The target is a Gp6 domain containing protein from an uncultured Caudovirales phage, possibly just one domain of it.

Target sequence: MPAIITATQLRSVLGVSSSLYNDAYLDQIIDSAENVILPLLTQNQVSVDFYKLDSNVAYFYTARPHNFVIGQSVVVAGLPAPFSATHTVVTVSDYYFTASLTNADVTVRPIIPNGTATLSGYSAAQLYAATPAIESAMYAVSIEIFQSRTAAGGQIEGVDFTGTPYRMGRSLMNRVSSLLQPYLDVETIVQ

Starting binder, 63 residues: SKYEGRIITQEMLDRMLEEFDRMIDRAMDAYKNGTPEEHAEAAREANDIKMEYKEARDVYRRQ

This is the structural model for those sequences.
């Protein structure tokens, strides 16, 4: 669902009429742009590979850097009780975060398969709302998708909506890569 | 990996977890009493030990 830019915003940038290009049409374009961009970015969920508890402080170690902030609520799953629960983030580091959790001490140990930690109350797209660089990338990709569809005669042949994901051309990818660089998910790039 | 082809024991894995735990304790001490740079360095070192543990554990499980 569009969370980074709106159909109203895109229409304003395109300079087009709502009578020709309604919100549902523009929302599909924005959704396509999000599907291209969001997989490249740090998401609202990370894998938890180790955990411990020391003096009522739970440590959740992540397989990659997380984007959590002190005071956020994070849902932990795939760990034994009482670790799998919603926690409030108390301290952060690149590869772990901590929360208050009353329990007997637990020495550091792996969890196999990995658990997960998911930011509560936010989708991945909502993490990037009001983020100018991401908004600029969204506009660039959305405009390109719109122009591609319009160049084909104003409507897509045989279907008003397509499920086929848009793929960025090399020139567009180069333009948006510098905008996205601070937010890129290094684990996704390695794959 | 420096662990490939070696015989890995549970005692070796336990010692690596202890080292990981000690480095995390140093990272939390740096968080509370040190500089952000000291905290970041200790946290990075702890992550390096974690990654070495995972490599050694993979060799161990294949034995």
């Amino acid at each position: 669902m569009p969370a980074i830019i709106t159909a109203t915003q895109l229409r304003s940038v395109l300079g087009v009429s709502s009578s020709l290009y309604n919100d549902a049409y523009l929302d599909q374009i924005i959704d396509s742009a999000e599907n291209v961009i969001l997989p490249l970015l740090t998401q609202n969920q990370v894998s938890v590979d180790f955990y411990k508890l020391d003096s009522n402080v739970a440590y959740f170690y992540t397989a990659r850097p997380h984007n959590f902030v002190i005071g956020q609520s994070v849902v932990v799953a795939g760990l034994p009780a009482p670790f799998s629960a919603t926690h409030t983030v108390v301290t952060v580091s690149d590869y772990y975060f901590t929360a208050s959790l009353t329990n007997a001490d637990v020495t550091v140990r792996p969890i196999i398969p990995n658990g997960t930690a998911t930011l509560s109350g936010y989708s991945a797209a909502q993490l990037y709302a009001a983020t100018p660089a991401i908004e600029s990338a969204m506009y660039a990709v959305s405009i390109e998708i719109f122009q591609s569809r319009t160049a084909a005669g104003g409507q897509i042949e045989g279907v008003d909506f397509t499920g086929t994901p848009y793929r960025m051309g090399r020139s567009l990818m180069n333009r948006v890569s510098s905008l996205l660089q601070p937010y890129l998910d290094v684990e996704t790039i390695v794959q | 990996s420096k662990y490939e082809g070696r015989i890995i024991t549970q005692e070796m894995l336990d010692r690596m977890l202890e080292e990981f735990d000690r480095m995390i304790d140093r990272a939390m001490d740096a968080y509370k009493n040190g500089t952000p740079e000291e905290h970041a360095e200790a946290a990075r070192e702890a992550n390096d030990i974690k990654m070495e543990y995972k490599e050694a554990r993979d060799v161990y499980r294949r034995q």

The site lies on target strands bearing Asp49, Phe50, Lys52, Tyr59, Tyr61 and Tyr96, and loops bearing Tyr95, Val108 and Ile112. Two binder helices lie against it. All structures and binding effects here are computed, with nothing measured experimentally. Mutations are always in the binder, and the contacts named for them are in the target.

Three helix positions without steady contacts change: methionine 12, alanine 40 and aspartate 58, each to glutamate. Would predicted binding differ from that of the starting design? Yes, it is stronger, and all three mutations are kept. None forms a steady contact, so the interface offers no explanation.

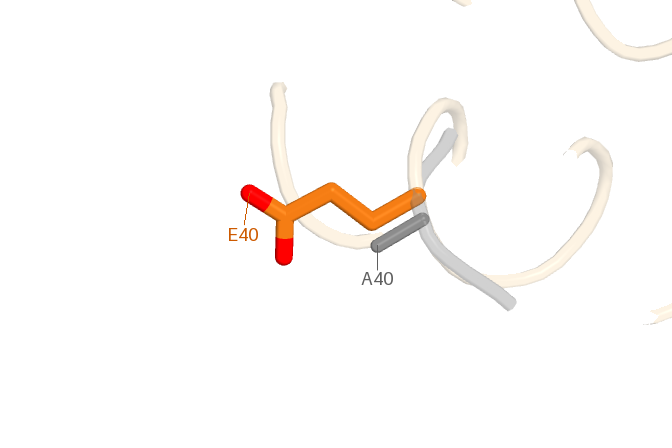
Alanine 40 to glutamate, with old side chains gray, new ones orange and target residues blue, though none is near enough to draw here. Dashes in these pictures mark polar contacts in a single prediction; some don't hold up in repeat predictions, and the text doesn't count them.

Histidine 39 to tyrosine replaces a residue that touches Ser93 and hydrogen-bonds to Tyr96. It comes with isoleucine 8 to valine and glutamine 10 to glutamate, both off the interface. True or false: this variant is predicted to outperform the best design so far. False, it does far worse, with no reliable placement on the target. The longer tyrosine may be unable to reproduce histidine's hydrogen bond.

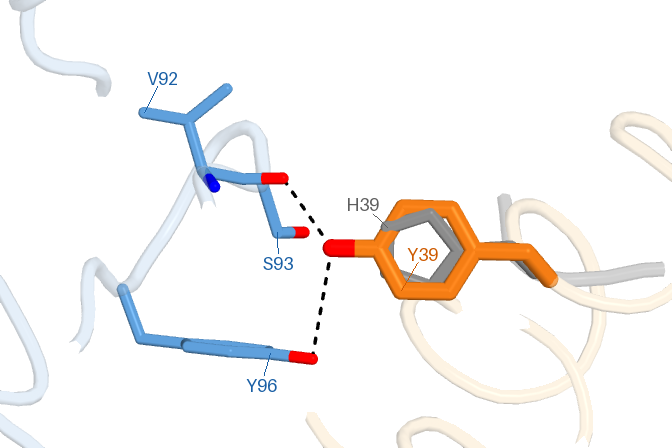
Histidine 39 to tyrosine, near target Val92, Ser93 and Tyr96.

A variant combines tyrosine 31 to aspartate, alanine 43 to histidine and lysine 50 to leucine. The tyrosine rests on Thr91, and the alanine grazes Ser93 and Tyr96. The lysine lies against Phe50, salt-bridges Asp49 and hydrogen-bonds to the Thr62 backbone. Where should its predicted binding rank? Far below the best design so far, and its position is uncertain. Leucine can make neither of lysine's polar bonds, one plausible cause.

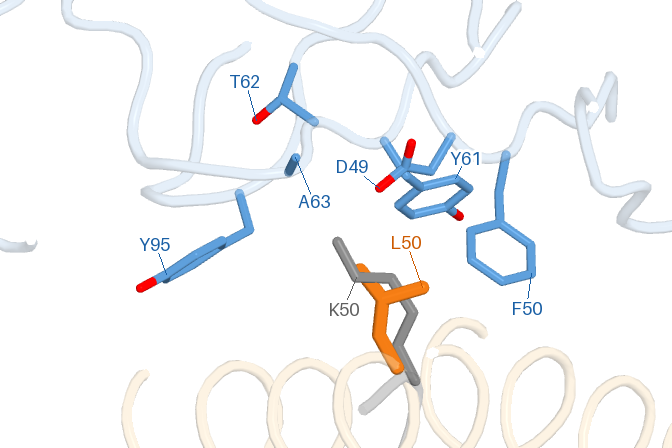
Lysine 50 to leucine, near target Asp49, Phe50 and Thr62.

Methionine 28 to tyrosine alters a contact with Tyr59 and Thr91, while alanine 43 to valine enlarges the residue skimming Ser93 and Tyr96. Does this variant at least match the best design so far in predicted binding? No, it falls far short. The tyrosine keeps both partners, and the valine also brushes Asp94 and Tyr95. Contacts alone do not explain the drop, though stiffer, bulkier side chains may fit less comfortably.

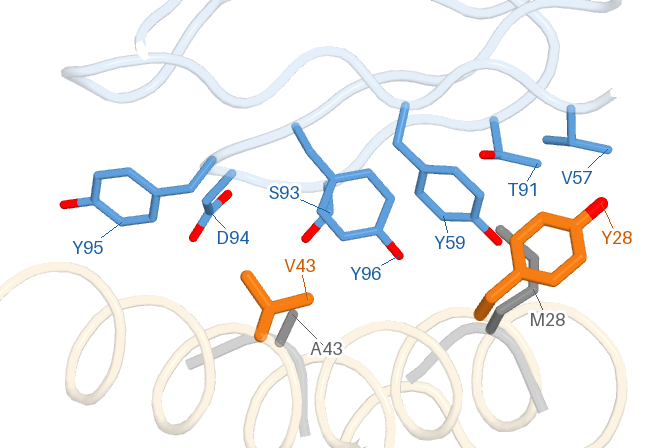
Methionine 28 to tyrosine and alanine 43 to valine, near target Tyr59, Thr91, Ser93 and Tyr96.

Phenylalanine 20 to tyrosine adds a hydroxyl to a ring nestled among Phe50, Tyr61 and Val108. With it come methionine 28 to tryptophan, against Tyr59 and Thr91, and alanine 43 to asparagine, beside Ser93 and Tyr96. Is this a stronger or weaker candidate? Much weaker, by prediction, with no dependable binding arrangement. Burying a hydroxyl can be costly, and all three mutations demand more room.

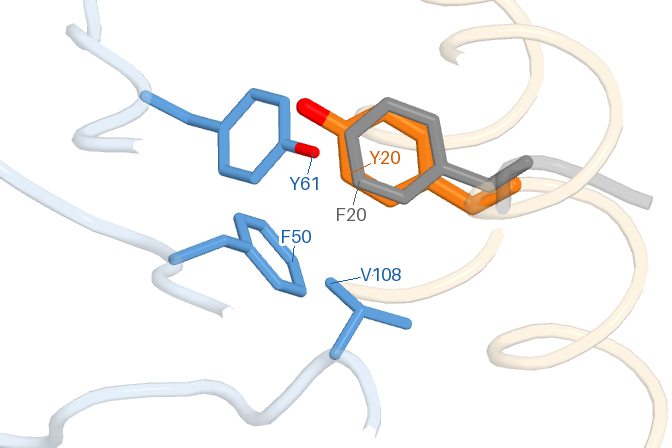
Phenylalanine 20 to tyrosine, near target Phe50, Tyr61 and Val108.

Methionine 28 to isoleucine and tyrosine 31 to proline change two first-helix residues touching Thr91, with the methionine also on Tyr59. Is predicted binding worse than for the best design so far? Yes, much worse. The isoleucine keeps Tyr59 but trades Thr91 for Tyr96, and the proline has no steady partner. Proline lacks a backbone amide hydrogen, so it probably disturbs the helix too.

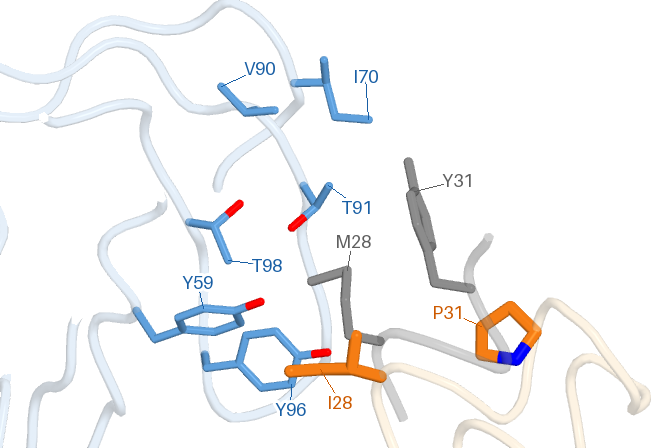
Methionine 28 to isoleucine and tyrosine 31 to proline, near target Tyr59, Thr91 and Tyr96.

Phenylalanine 20 to tryptophan and isoleucine 24 to phenylalanine enlarge neighbors that together cover Phe50, Tyr59, Tyr61, Tyr96 and Val108. Asparagine 47 to valine changes a contact with Tyr95. Would predicted binding change? Yes, it weakens greatly, and no trustworthy complex emerges. Larger rings may overfill an already snug patch.

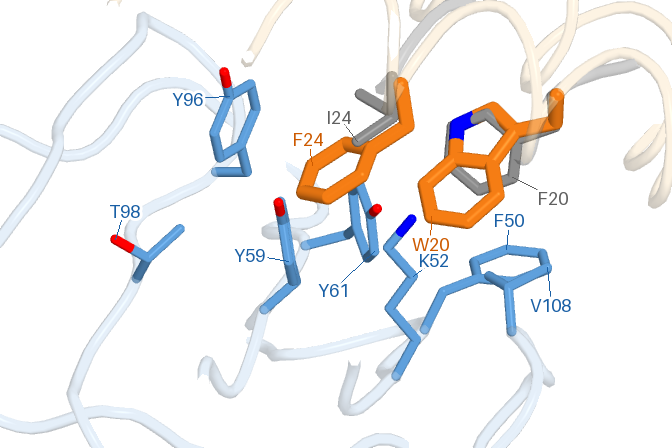
Phenylalanine 20 to tryptophan and isoleucine 24 to phenylalanine, overlaid on the earlier pose near target Phe50, Tyr59 and Tyr61.

Another variant has leucine 17 to valine, against Phe50 and Val108; alanine 27 to threonine, just reaching Tyr96; and asparagine 47 to glycine, against Tyr95. True or false: it is predicted to beat the best design so far. False, it trails badly and cannot be placed with confidence. Two side chains lose reach, and all three replacements tend to suit helices less well, which may compound the loss.

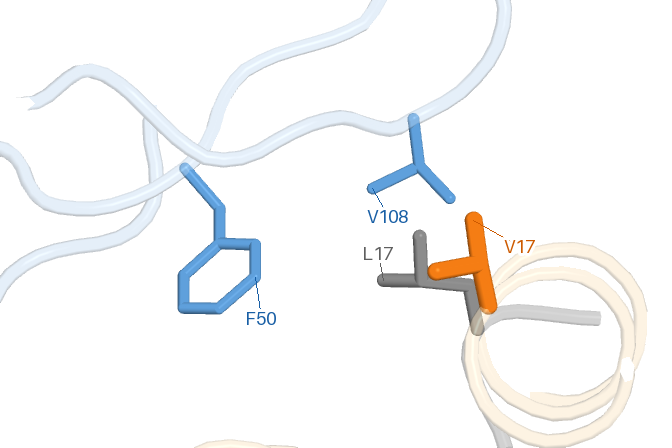
Leucine 17 to valine, overlaid on the earlier pose near target Phe50 and Val108.

Aspartate 25 to serine removes a charge that pairs with Lys52 but also sits near the negative Asp54. Isoleucine 49 to phenylalanine and tyrosine 60 to phenylalanine lie off the interface. How should this variant rank in predicted binding? Above the best design so far, and all three mutations carry forward. The serine hydrogen-bonds to Lys52, while neither phenylalanine makes steady contact. Binder Asp21 gains a hydrogen bond to the Val108 backbone, and binder Ile24 gains Lys52 but loses Tyr96. Relieving repulsion while keeping a bond to the lysine is a likely reason, although the serine is not tested alone.

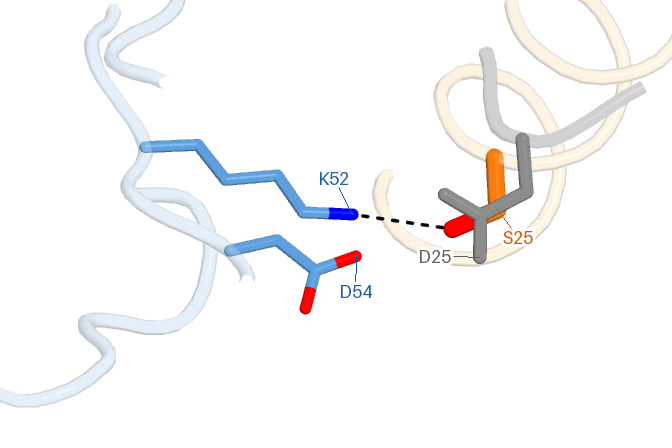
Aspartate 25 to serine, near target Lys52 and Asp54.

Histidine 39 to lysine changes the partner of Ser93 and Tyr96, and alanine 46 to leucine extends a residue that scarcely reaches Tyr61. Is this variant expected to bind at least as well as the best design so far? No, it misses by a wide margin. The binder sits differently, with the lysine touching Tyr95 and salt-bridging Asp94, and the leucine on Phe50. These new contacts apparently do not repay losing the original arrangement and its Tyr96 hydrogen bond.

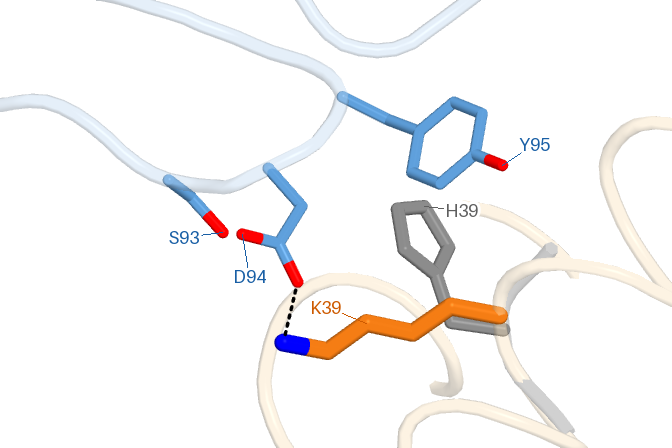
Histidine 39 to lysine, with the old binder overlaid on the new pose near target Ser93, Asp94 and Tyr95.

Tyrosine 31 to phenylalanine trims the ring on Thr91. Glutamate 40 to serine changes a residue now touching Ser93, near the like-charged Asp94. Lysine 54 to leucine replaces a partner of Asp49 and Phe50. Stronger or weaker? Far weaker, the prediction says, with no clear docking position. Losing the lysine's salt bridge to Asp49 may outweigh any relief from repulsion.

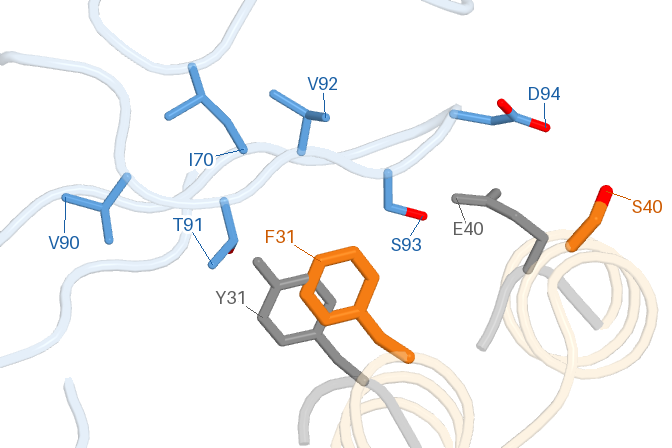
Tyrosine 31 to phenylalanine and glutamate 40 to serine, near target Thr91, Ser93 and Asp94.

Aspartate 21 to glutamine neutralizes a residue that salt-bridges Lys52 and hydrogen-bonds to the Val108 backbone. It joins alanine 27 to tyrosine, at the edge of Tyr96, and arginine 57 to glycine, on Ile112. Is predicted binding worse than for the best design so far? Yes, by a lot, and the placement is unreliable. Glutamine cannot form the salt bridge and glycine has no side chain to offer, so either could contribute.

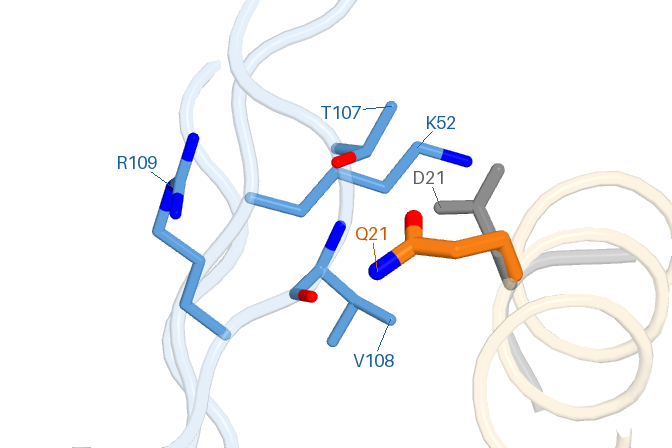
Aspartate 21 to glutamine, overlaid on the earlier pose near target Lys52 and Val108.

Leucine 17 to tryptophan and phenylalanine 20 to tyrosine alter two residues sharing Phe50 and Val108, which also touch Pro110 and Tyr61 respectively. Arginine 57 to tyrosine changes the contact with Ile112. Would predicted binding shift? Yes, it is much weaker, in a different pose. The tryptophan takes Phe50, Tyr61 and Val108, leaving binder Tyr20 only Phe50, while binder Tyr57 meets Pro110. The large indole may crowd out its neighbor.

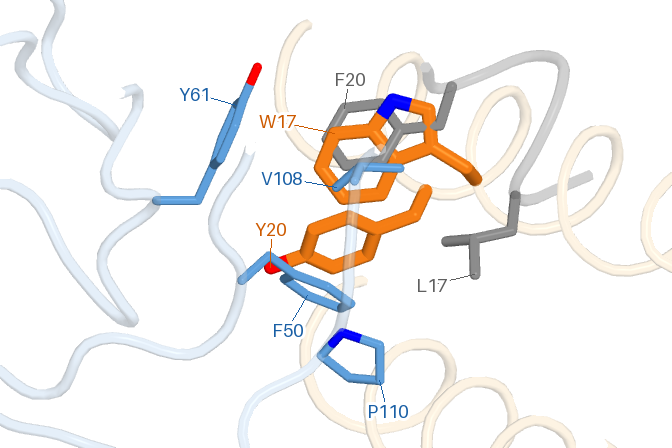
Leucine 17 to tryptophan and phenylalanine 20 to tyrosine, near target Phe50, Tyr61, Val108 and Pro110.

Aspartate 21 to histidine, at Lys52 and Val108, accompanies asparagine 47 to histidine, on Tyr95, and arginine 57 to lysine, on Ile112. True or false: this variant is predicted to improve on the best design so far. False, it does far worse, and how it would sit is unclear. Histidine offers the target's lysine no negative charge, which may be part of the cause.

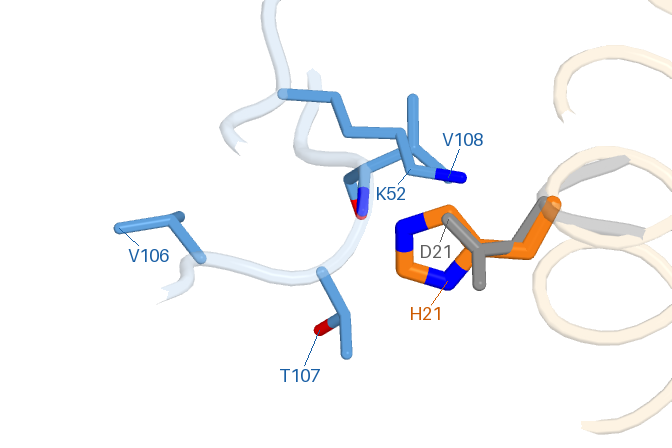
Aspartate 21 to histidine, overlaid on the earlier pose near target Lys52, Thr107 and Val108.

Lysine 32 to arginine and aspartate 48 to glutamate preserve charge at two helix positions without steady contacts. Where does predicted binding rank? Above the best design so far, so both mutations stay. The arginine just brushes Val57, and the glutamate has no steady partner. That explains little, though both replacements tend to favor helices and may steady the binder.

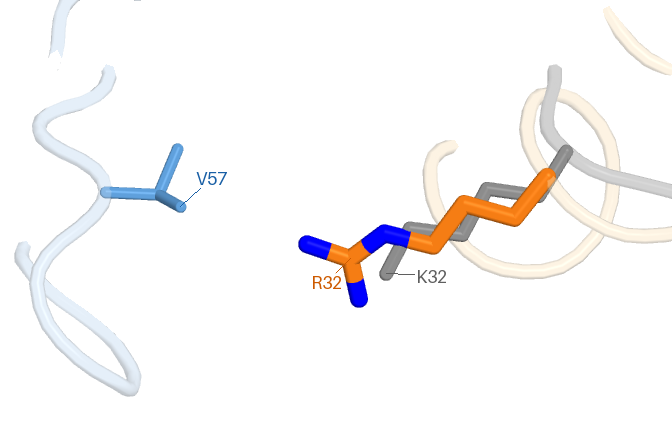
Lysine 32 to arginine, near target Val57.

Aspartate 21 to glycine and serine 25 to glutamate change two residues bonded to Lys52, the aspartate also touching Thr107 and Val108. Does this variant equal or exceed the best design so far in predicted binding? No, it falls well short, without a credible bound position. Glycine gives up the aspartate's side-chain bonds, and glutamate probably restores repulsion from target Asp54.

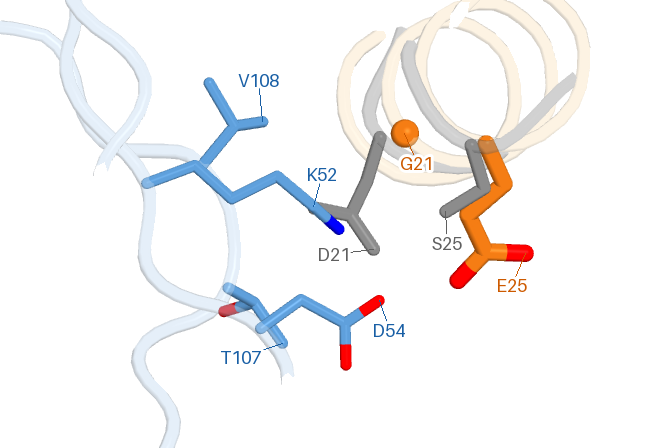
Aspartate 21 to glycine and serine 25 to glutamate, overlaid on the earlier pose near target Lys52, Asp54 and Val108.

Aspartate 21 to arginine reverses the charge facing Lys52. Alongside are leucine 17 to isoleucine, on Phe50, Val108 and Pro110, and arginine 57 to methionine, on Ile112. Is this candidate stronger or weaker? It is predicted to be far weaker, and its docking is uncertain. Replacing a salt bridge with two neighboring positive charges is a likely contributor.

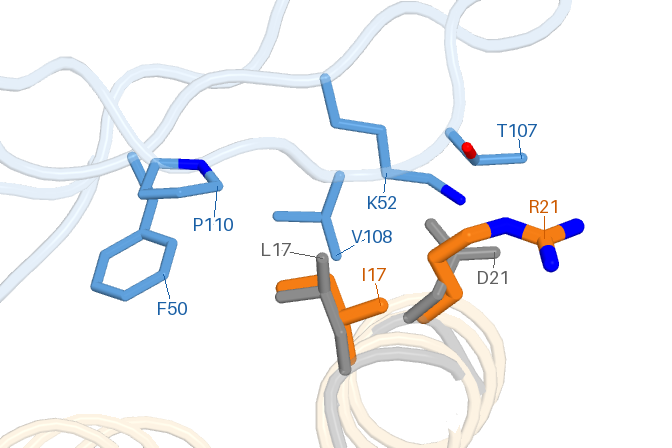
Leucine 17 to isoleucine and aspartate 21 to arginine, overlaid on the earlier pose near target Phe50, Lys52 and Val108.

Isoleucine 24 to methionine reshapes a residue touching Lys52, Tyr59, Tyr61 and Val108, while tyrosine 53 to isoleucine removes a ring from Phe50. Is predicted binding worse than for the best design so far? Yes, far worse. The methionine touches only Tyr61 and Tyr96, the new isoleucine keeps Phe50, and binder Asp21 loses its hydrogen bond to the Val108 backbone. The compact, branched residue at 24 may help hold its neighbors in place.

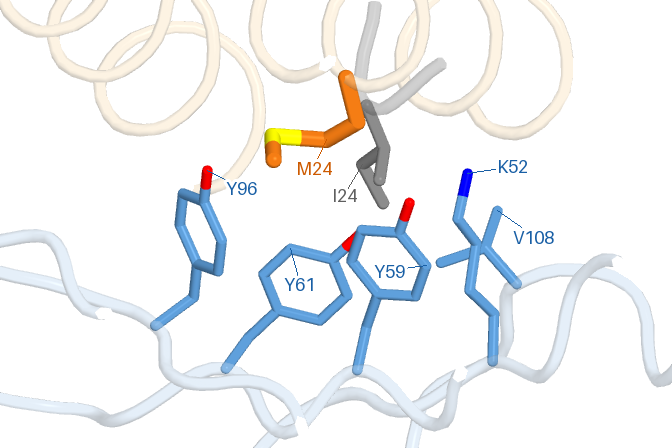
Isoleucine 24 to methionine, near target Lys52, Tyr59, Tyr61, Tyr96 and Val108.

The best design overall carries Glu12, Ser25, Arg32, Glu40, Glu48, Phe49, Glu58 and Phe60. It is predicted to bind far better than the starting design, with a confidently modelled interface.

Final sequence: SKYEGRIITQEELDRMLEEFDRMISRAMDAYRNGTPEEHEEAAREANEFKMEYKEAREVFRRQ

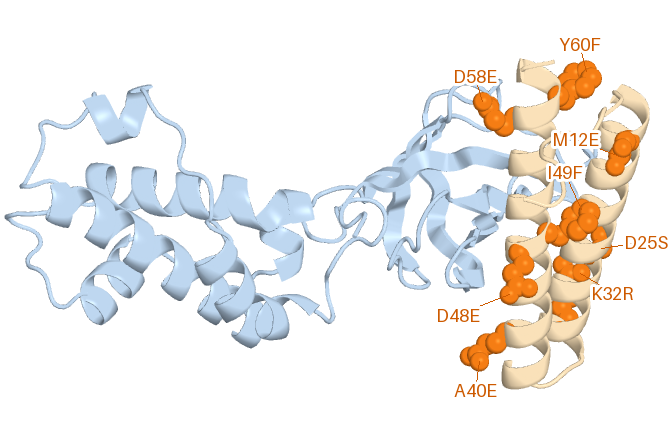
The final complex, with the target pale blue, the binder pale orange and side chains that differ from the start as orange spheres.

The predictions favor closely fitted nonpolar side chains on the target's aromatic patch. Binder Leu17, Phe20, Ile24 and Met28 cover target Phe50, Tyr59, Tyr61 and Val108, with binder Tyr53 also on target Phe50.

Around this patch they favor matched polar partners: an aspartate at binder position 21 and a small, neutral serine at 25 for target Lys52, lysines at 50 and 54 for target Asp49, and a histidine at 39 for target Tyr96. Binder Tyr31, Asn47 and Arg57 complete the rim on target Thr91, Tyr95 and Ile112.

They disfavor bulkier residues in the central patch or at binder Ala27, Ala43 and Ala46, proline or glycine in the helices, negative charge near target Asp54, and loss of the salt bridges at binder positions 21, 50 and 54. Every variant changes several residues at once, so these preferences remain inferences.